Mutating a minibinder against an Austropuccinia psidii protein

Target sequence: MTVTSNKIQKFKSLIMKKFEMEDLGPANFVLGIKLTQDKVARKIFLLQTSYINNLLSEYGMSECKPVATPMVANSKISAASDTDQKQFLSLSKNYRQAIGKISYLQVATRPDLAFVTSQLSQFLEKPGYSHWVTFKHLLRYLARTKNLALCLGGNNFSLY

Starting binder sequence: GIEELVRELRDFHDELVRYYPFDRDERRRYRRIADRLERAAEHLGDAERQVFKLFIRPLKRLIEQ

Backbone model:
């Protein structure tokens, strides 16, 4: 009981000491992951608000209108037509890298993104403008939900 | 020390997200890089090693996606 609690407290203290890469800045501690602790419940929370803010800034979405869902309701995404592919190419965007960043976020702190990540990953070879629009909708969802935290309690994970 | 490992984690993240997803040969290569980083972390103190595990784990999961 107290031994487990002390281990968590010591863990938090050592993190603060050892990962002070920006002592006074936002908690862009390691790959944008911030750790917080609920000492009473003996839980550690992981969130990536900084990672999401940097992602929004990178794609020009810092002032976007947030949305409540990761995809438009009842939407189906399909292979891009040649026209859709040409339209996307004219944007000069890196679709693969964009999906890679979302995939990292999903496995790190956002398991709620598993379905949308899987759907968008089907089009890495021939992305279209419609896929990019879907990705930008996902960014609007991330803007709304950027403070969701993954809870490490006992042996299991949950979002709060 | 841990600062060097943090820089290597950042470089690893940047490469993984740029080239995601991976074929069989790429996954094998990235697993070796992850294993090397984990072995380099073995000399850290207990708390530092636990922090490292929290950050390397999602990269390893990304490799296996």
């Amino acid at each position: 009981m107290t031994v487990t609690s002390n281990k968590i407290q010591k863990f938090k203290s050592l993190i603060m000491k050892k990962f002070e890469m920006e002592d006074l800045g936002p908690a862009n501690f390691v790959l944008g992951i911030k750790l917080t602790q609920d000492k009473v419940a003996r839980k550690i929370f992981l969130l990536q608000t900084s990672y999401i803010n940097n992602l929004l800034s990178e794609y020009g979405m810092s002032e976007c209108k947030p949305v409540a869902t990761p995809m438009v309701a009842n939407s189906k995404i399909s292979a891009a037509s040649d026209t859709d592919q040409k339209q996307f190419l004219s944007l000069s965007k890196n679709y693969r890298q964009a999906i890679g960043k979302i995939s990292y976020l999903q496995v790190a702190t956002r398991p709620d993104l598993a379905f949308v990540t899987s759907q968008l990953s089907q089009f890495l070879e021939k992305p279209g403008y419609s896929h990019w629009v879907t990705f930008k909708h996902l960014l609007r969802y991330l803007a709304r939900t950027k403070n969701l935290a993954l809870c490490l309690g006992g042996n299991n994970f949950s979002l709060y | 020390g841990i600062e060097e490992l943090v820089r290597e984690l950042r470089d690893f993240h940047d490469e993984l997200v740029r080239y995601y997803p991976f074929d069989r040969d790429e996954r094998r290569r990235y697993r070796r890089i992850a294993d090397r980083l984990e072995r380099a972390a073995e000399h850290l103190g207990d708390a530092e090693r636990q922090v490292f595990k929290l950050f390397i784990r999602p990269l390893k999961r990304l490799i296996e996606q």

The target is a reverse transcriptase Ty1/copia-type domain-containing protein from Austropuccinia psidii MF-1, and the binder has 65 residues. The site combines a largely hydrophobic target loop, around Phe29, Val30 and Leu31, with helical surfaces bearing Lys7 to Lys18, Tyr51, and Arg96 to Ala108. All structures and binding effects here are computed, not measured.

Each trial mutates the parent sequence, meaning the best binder so far.

Q: What do Val6→Phe, His13→Trp and Tyr19→Asp do?

A: Computed binding goes down. In the binder's first helix, Trp13 still lies against target Leu31, Tyr51 and Tyr104 and reaches Lys101, but lacks histidine's hydrogen bond to Tyr51. Phe6 keeps target Val30 and loses Phe19, while Asp19 gains a backbone hydrogen bond with target Arg96. Either loss could contribute.

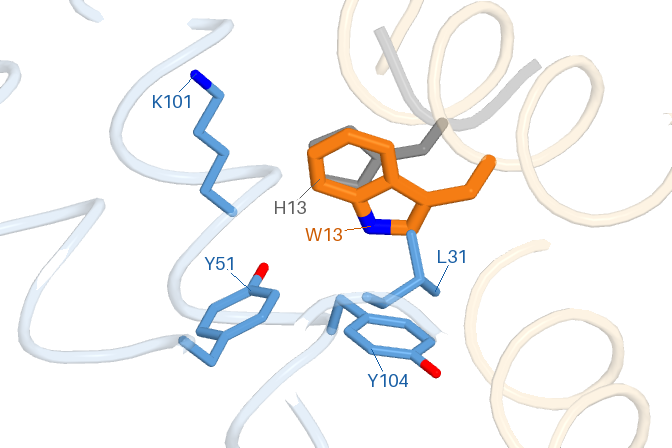
His13→Trp beside target Leu31, Tyr51, Lys101 and Tyr104, with the old side chain gray, the new one orange and target residues blue. These views use one predicted model apiece and draw its polar contacts as dashes; some don't hold up in repeat predictions, and the text doesn't count them.

Q: What about Val6→Ala, His13→Glu and Arg57→Ala?

A: Computed binding goes down sharply, and the binder cannot be placed reliably. Alanine offers less packing than Val6 or Arg57, and glutamate would bring a charge among target Leu31, Tyr51 and Tyr104.

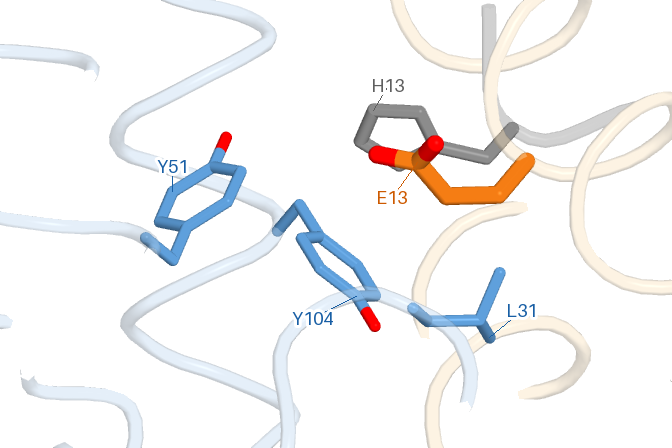
His13→Glu with target Leu31, Tyr51 and Tyr104.

Q: How does Phe55→Tyr fare?

A: Computed binding is about the same, so the parent sequence stays. The ring, on the binder's third helix, still rests on target Val30 and Ile33. A new hydrogen bond to the backbone of target Ala27 brings no evident benefit.

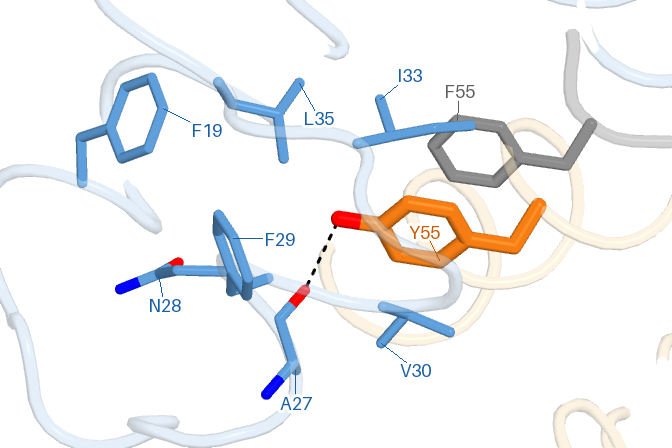
Phe55→Tyr near target Ala27, Val30 and Ile33.

Q: What follows from Arg10→Ile, His13→Ile and Phe55→Ile?

A: Computed binding goes far down, with no dependable pose. Arg10 only grazes the target in the parent sequence, so losing the well-packed rings at binder positions 13 and 55 seems the likelier cause.

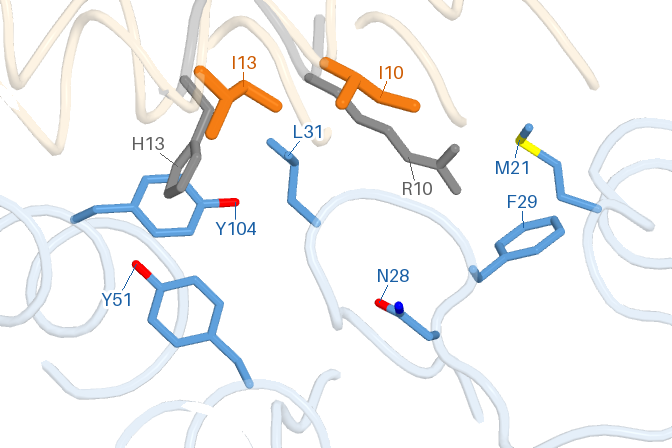
His13→Ile and Arg10→Ile near target Phe29, Leu31, Tyr51 and Tyr104.

Q: And Tyr20→Asp, Ala47→Trp and Leu62→Thr?

A: They send computed binding steeply down and leave the pose uncertain. Binder Tyr20 covers target Gly100 and Ser103, and binder Leu62 meets Ser103 and Tyr104. Smaller polar residues may cover that helix poorly, though the bulky tryptophan could also interfere.

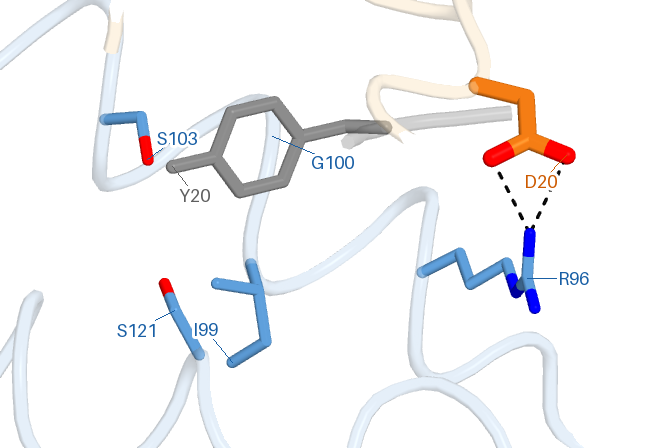
Tyr20→Asp near target Arg96, Gly100 and Ser103.

Q: What does His13→Ile do alone?

A: Computed binding goes down heavily, and no reliable complex emerges. Branched, nonpolar isoleucine cannot hydrogen bond to target Tyr51, and probably fits against Leu31 and Tyr104 less well than a flat ring.

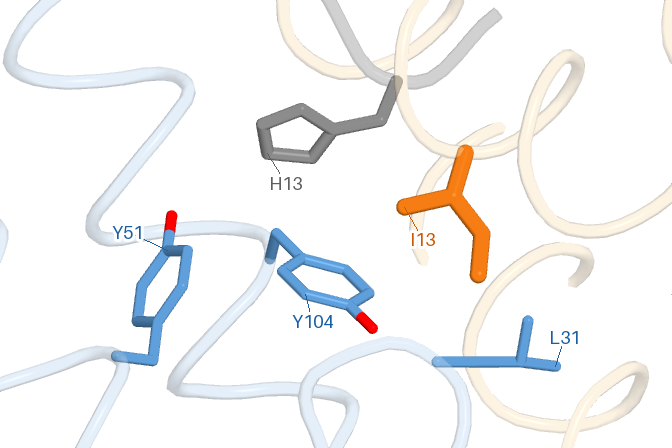
His13→Ile with target Leu31, Tyr51 and Tyr104.

Q: How do Pro21→Gln, Glu48→His and Phe55→Val fare?

A: Computed binding goes far down, leaving the placement unclear. The binder gives up a rigid loop residue against target Leu124, an acid paired with Lys18, and a ring against Val30 and Ile33. Their separate costs are unknown.

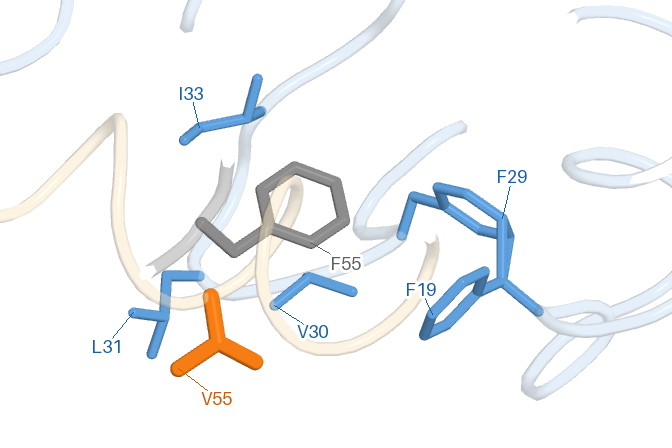
Phe55→Val near target Val30, Leu31 and Ile33.

Q: What comes of Ala47→Ser, Val51→Ala and Arg57→Glu?

A: Computed binding goes up, and all three third-helix mutations enter the parent sequence. The binder shifts. Where Val51 sits against target Phe11, Ile15 and Phe19, Ala51 only brushes Lys18 and Leu24. Ser47 remains marginal, and Glu57 loses arginine's contact with target Phe157. These thinner contacts do not explain the gain, though the helix may settle better overall.

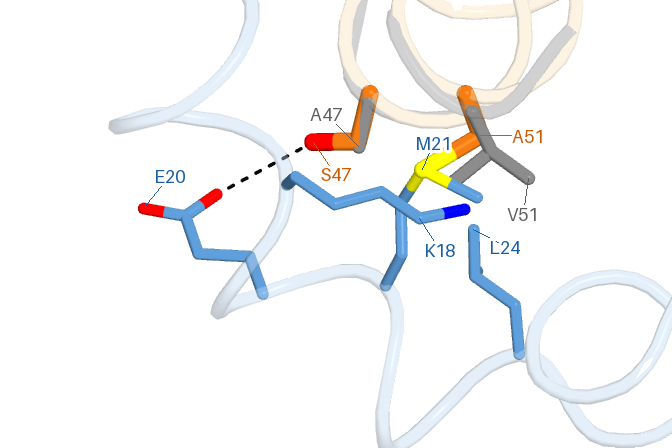
Val51→Ala and Ala47→Ser near target Lys18, Met21 and Leu24.

Q: What do Val17→Ile, Tyr20→Phe and Ser47→Asp do?

A: Computed binding goes down sharply. Ile17 and Phe20 still cover target Gly100, and Asp47 reaches target Lys7. But the pose moves, separating binder His13 from target Tyr51 and breaking binder Gln65's hydrogen bond to target Gln106. Those indirect losses may be the cause.

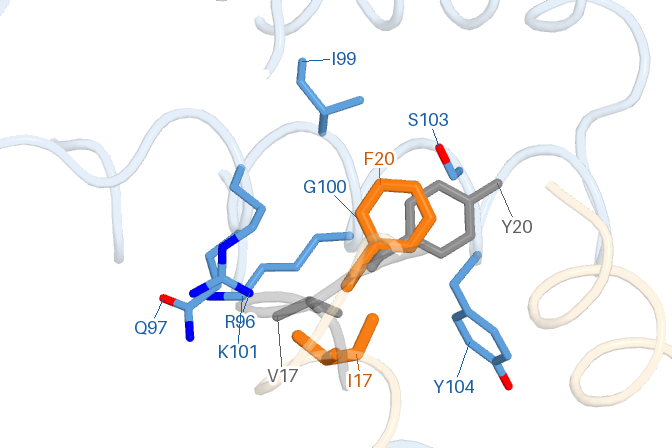
Tyr20→Phe and Val17→Ile near target Ile99, Gly100, Lys101 and Ser103.

Q: What about Tyr20→Ile, Leu54→Phe and Arg61→Thr?

A: Computed binding goes far down, without a trustworthy pose. Binder Tyr20 and Leu54 both provide packing in the parent sequence, and Arg61 hydrogen bonds to the backbone of target Val107, which threonine is probably too short to reach.

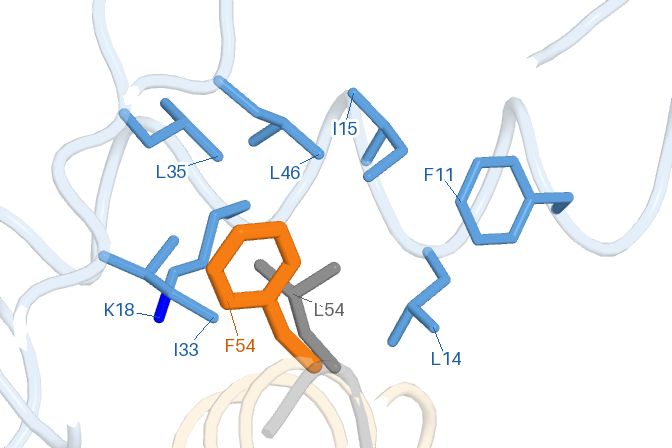
Leu54→Phe near target Ile15, Leu35 and Leu46.

Q: And Tyr20→Asp, Phe55→Val and Leu62→Met?

A: Again computed binding goes steeply down, and the arrangement is unresolved. Removing two binder rings may weaken packing on both the target's Gly100 helix and its Val30 loop.

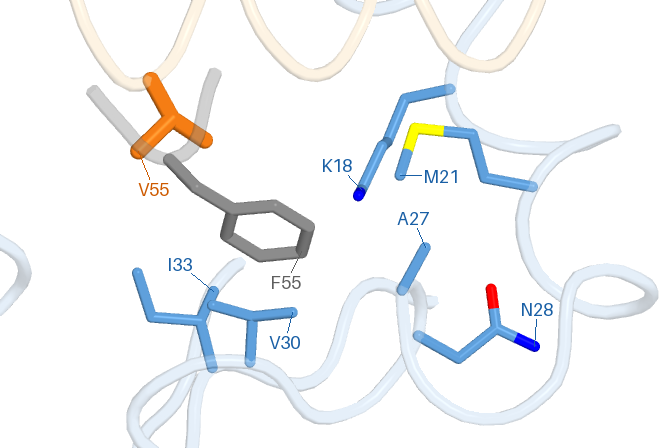
Phe55→Val near target Ala27, Val30 and Ile33.

Q: What does Pro21→Glu do?

A: It takes computed binding down. Glu21 keeps proline's contact with target Leu124 and the binder gains packing elsewhere, so contacts do not explain the drop. Proline's rigidity may help shape this binder loop.

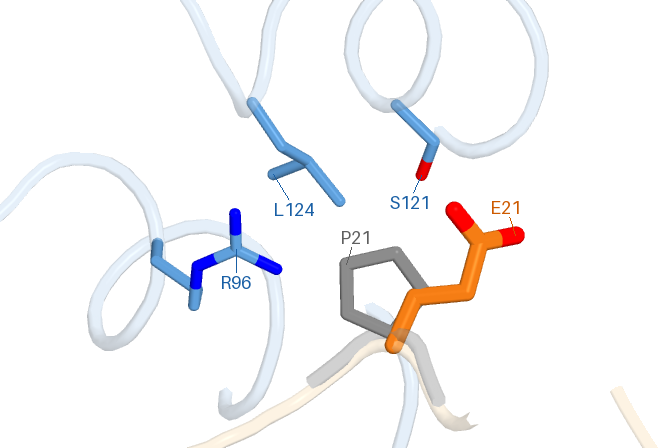
Pro21→Glu with target Arg96, Ser121 and Leu124.

Q: How do Val17→His, Ser47→Ile and Ala51→Asp fare?

A: Computed binding goes down greatly, and no pose is convincing. Binder Val17 lies against target Gly100 and Lys101, where a larger, polar histidine may not fit, but the other mutations could share the blame.

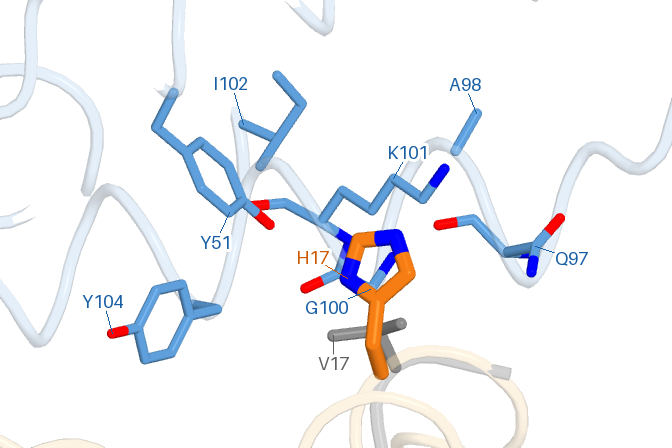
Val17→His near target Gly100, Lys101 and Tyr104.

Q: What happens with His13→Glu alone?

A: Computed binding goes far down, with the binder's position in doubt. Glutamate can accept hydrogen bonds, so that ability alone seems insufficient. The pocket of target Leu31, Tyr51 and Tyr104 probably suits a compact polar ring better than a charge.

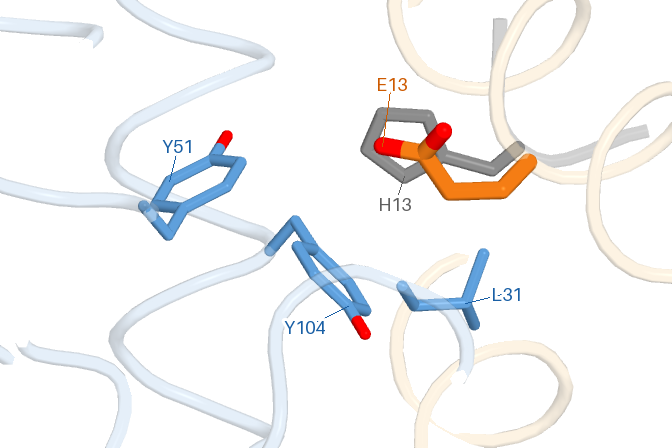
His13→Glu beside target Leu31, Tyr51 and Tyr104.

Q: What follows from Val17→Leu, Gln50→Ile and Leu54→Tyr?

A: Computed binding goes down sharply. Leu17 keeps valine's partners, Ile50 loses target Leu14, and Tyr54 trades target Ile15 and Leu46 for Ile44 and Leu152. Binder His13 also parts from target Tyr51, as in the Val17→Ile trial, suggesting that extra bulk at position 17 disturbs its neighbor one helical turn away.

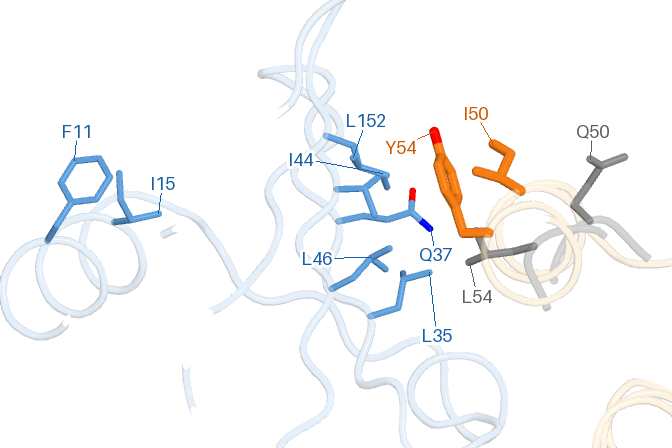
Leu54→Tyr and Gln50→Ile near target Leu35, Ile44 and Leu152.

Q: What about Tyr19→Asn, Leu54→Phe and Leu59→Met?

A: Computed binding holds roughly steady, and the parent sequence is kept. Asn19 stays peripheral, Phe54 swaps target Ile15 for Leu152 while keeping Leu35 and Leu46, and Met59 retains target Leu31 but loses Tyr104. These hydrophobic exchanges appear tolerable together.

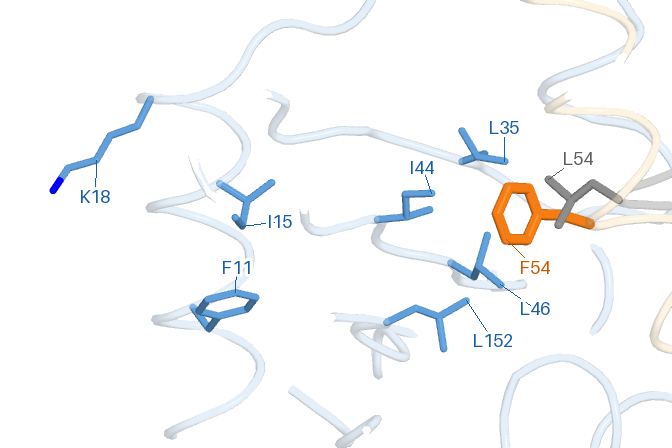
Leu54→Phe near target Leu35, Leu46 and Leu152.

Q: How does Val6→Arg fare?

A: Computed binding goes up, and Arg6 joins the parent sequence. It keeps valine's contact with target Val30, adds Pro26, and hydrogen bonds to the backbone of Pro26 and Phe29. A long side chain tipped with hydrogen bond donors plausibly suits this loop's exposed carbonyls.

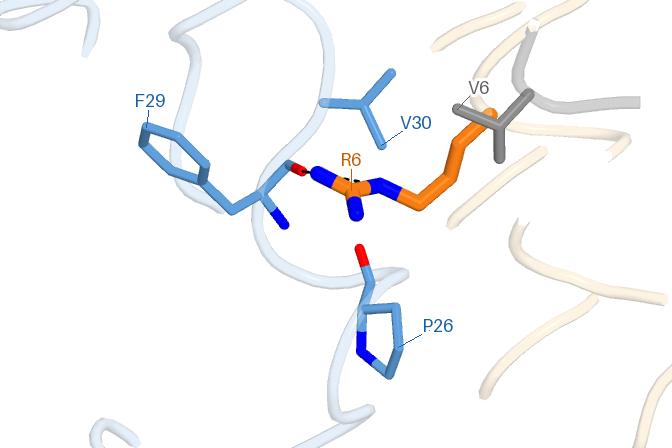
Val6→Arg with target Pro26, Phe29 and Val30.

Q: What comes of Glu3→Arg, Arg6→Val and Tyr20→Phe?

A: Computed binding goes down. The binder shifts, position 3 leaves target Pro26, and Val6 touches target Phe29 without arginine's hydrogen bonds. Phe20 preserves tyrosine's contacts, so reversing Val6→Arg is a likely contributor.

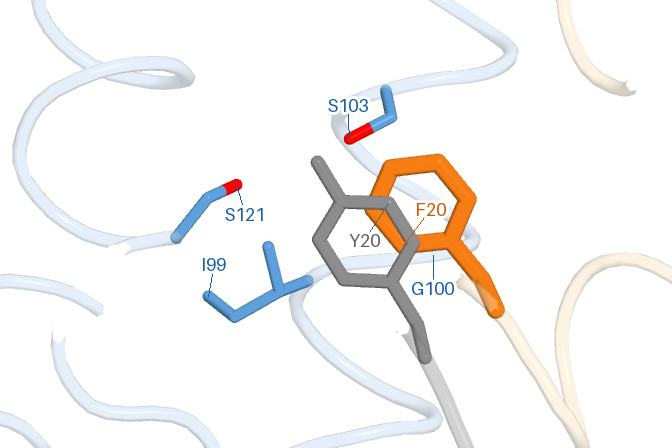
Tyr20→Phe near target Ile99, Gly100 and Ser103.

Q: What do Gln50→Glu, Lys53→Glu and Phe55→Glu do?

A: Computed binding goes up, and all three are carried forward. In a shifted pose, two previously unengaged binder positions find partners: Glu50 forms a salt bridge with target Lys18 and touches Met21, while Glu53 meets target Leu14. Glu55 trades phenylalanine's packing against target Ile33 and Leu35 for hydrogen bonds to the backbone of Val30 and Leu31. Carboxylates may suit both the lysine-rich helix and the loop's amide groups, but no single mutation can be credited.

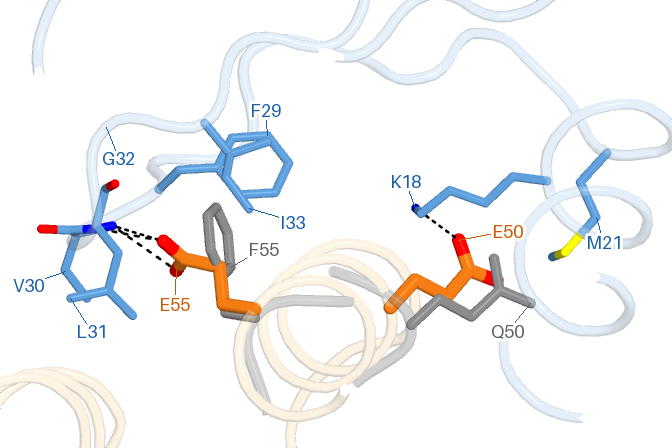
Phe55→Glu and Gln50→Glu near target Lys18, Met21, Val30 and Leu31.

The best design overall is: GIEELRRELRDFHDELVRYYPFDRDERRRYRRIADRLERAAEHLGDSEREAFELEIEPLKRLIEQ

It carries Val6→Arg, Ala47→Ser, Gln50→Glu, Val51→Ala, Lys53→Glu, Phe55→Glu and Arg57→Glu. Computed binding goes far up from the start, and the interface is predicted with confidence.

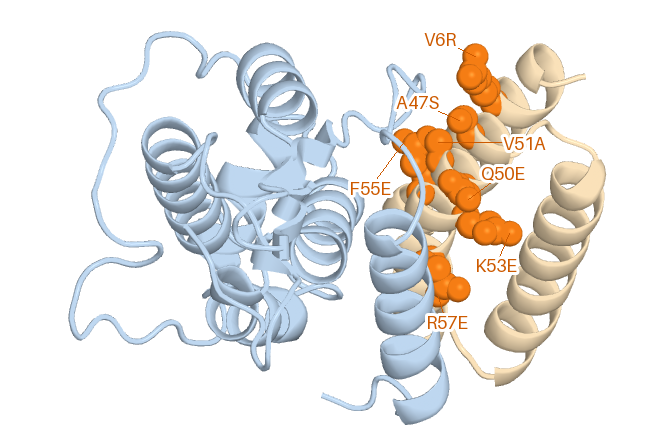
The final complex, with the target pale blue, the binder pale orange and side chains that differ from the start as orange spheres.

The predictions favor keeping histidine at binder position 13, nestled against target Leu31 and Tyr104 and hydrogen bonded to Tyr51. Around it, binder Val17, Tyr20, Pro58, Leu59 and Leu62 supply largely nonpolar packing along the target's Gly100 to Ala108 stretch, while Arg61 and Gln65 add hydrogen bonds. A compact residue at 17 and an aromatic one at 20 appear preferable, though that evidence comes from combined mutations.

Toward the target's Val30 loop, the predictions favor side chains able to bond with backbone, as binder Arg10 and Glu55 do. Arg6 is favored when introduced, although it retains only packing against target Val30 in the final pose. Along the binder's third helix, the favored combination is a small residue at 51, a hydrophobic one at 54, and glutamates facing the target's lysine-rich helix.

The clearest things to avoid, by these predictions, are isoleucine or glutamate at binder position 13 and glutamate in place of Pro21. Larger residues at 17, nonaromatic ones at 20, and valine or isoleucine at 55 are also suspect, since every combination containing them sends computed binding far down.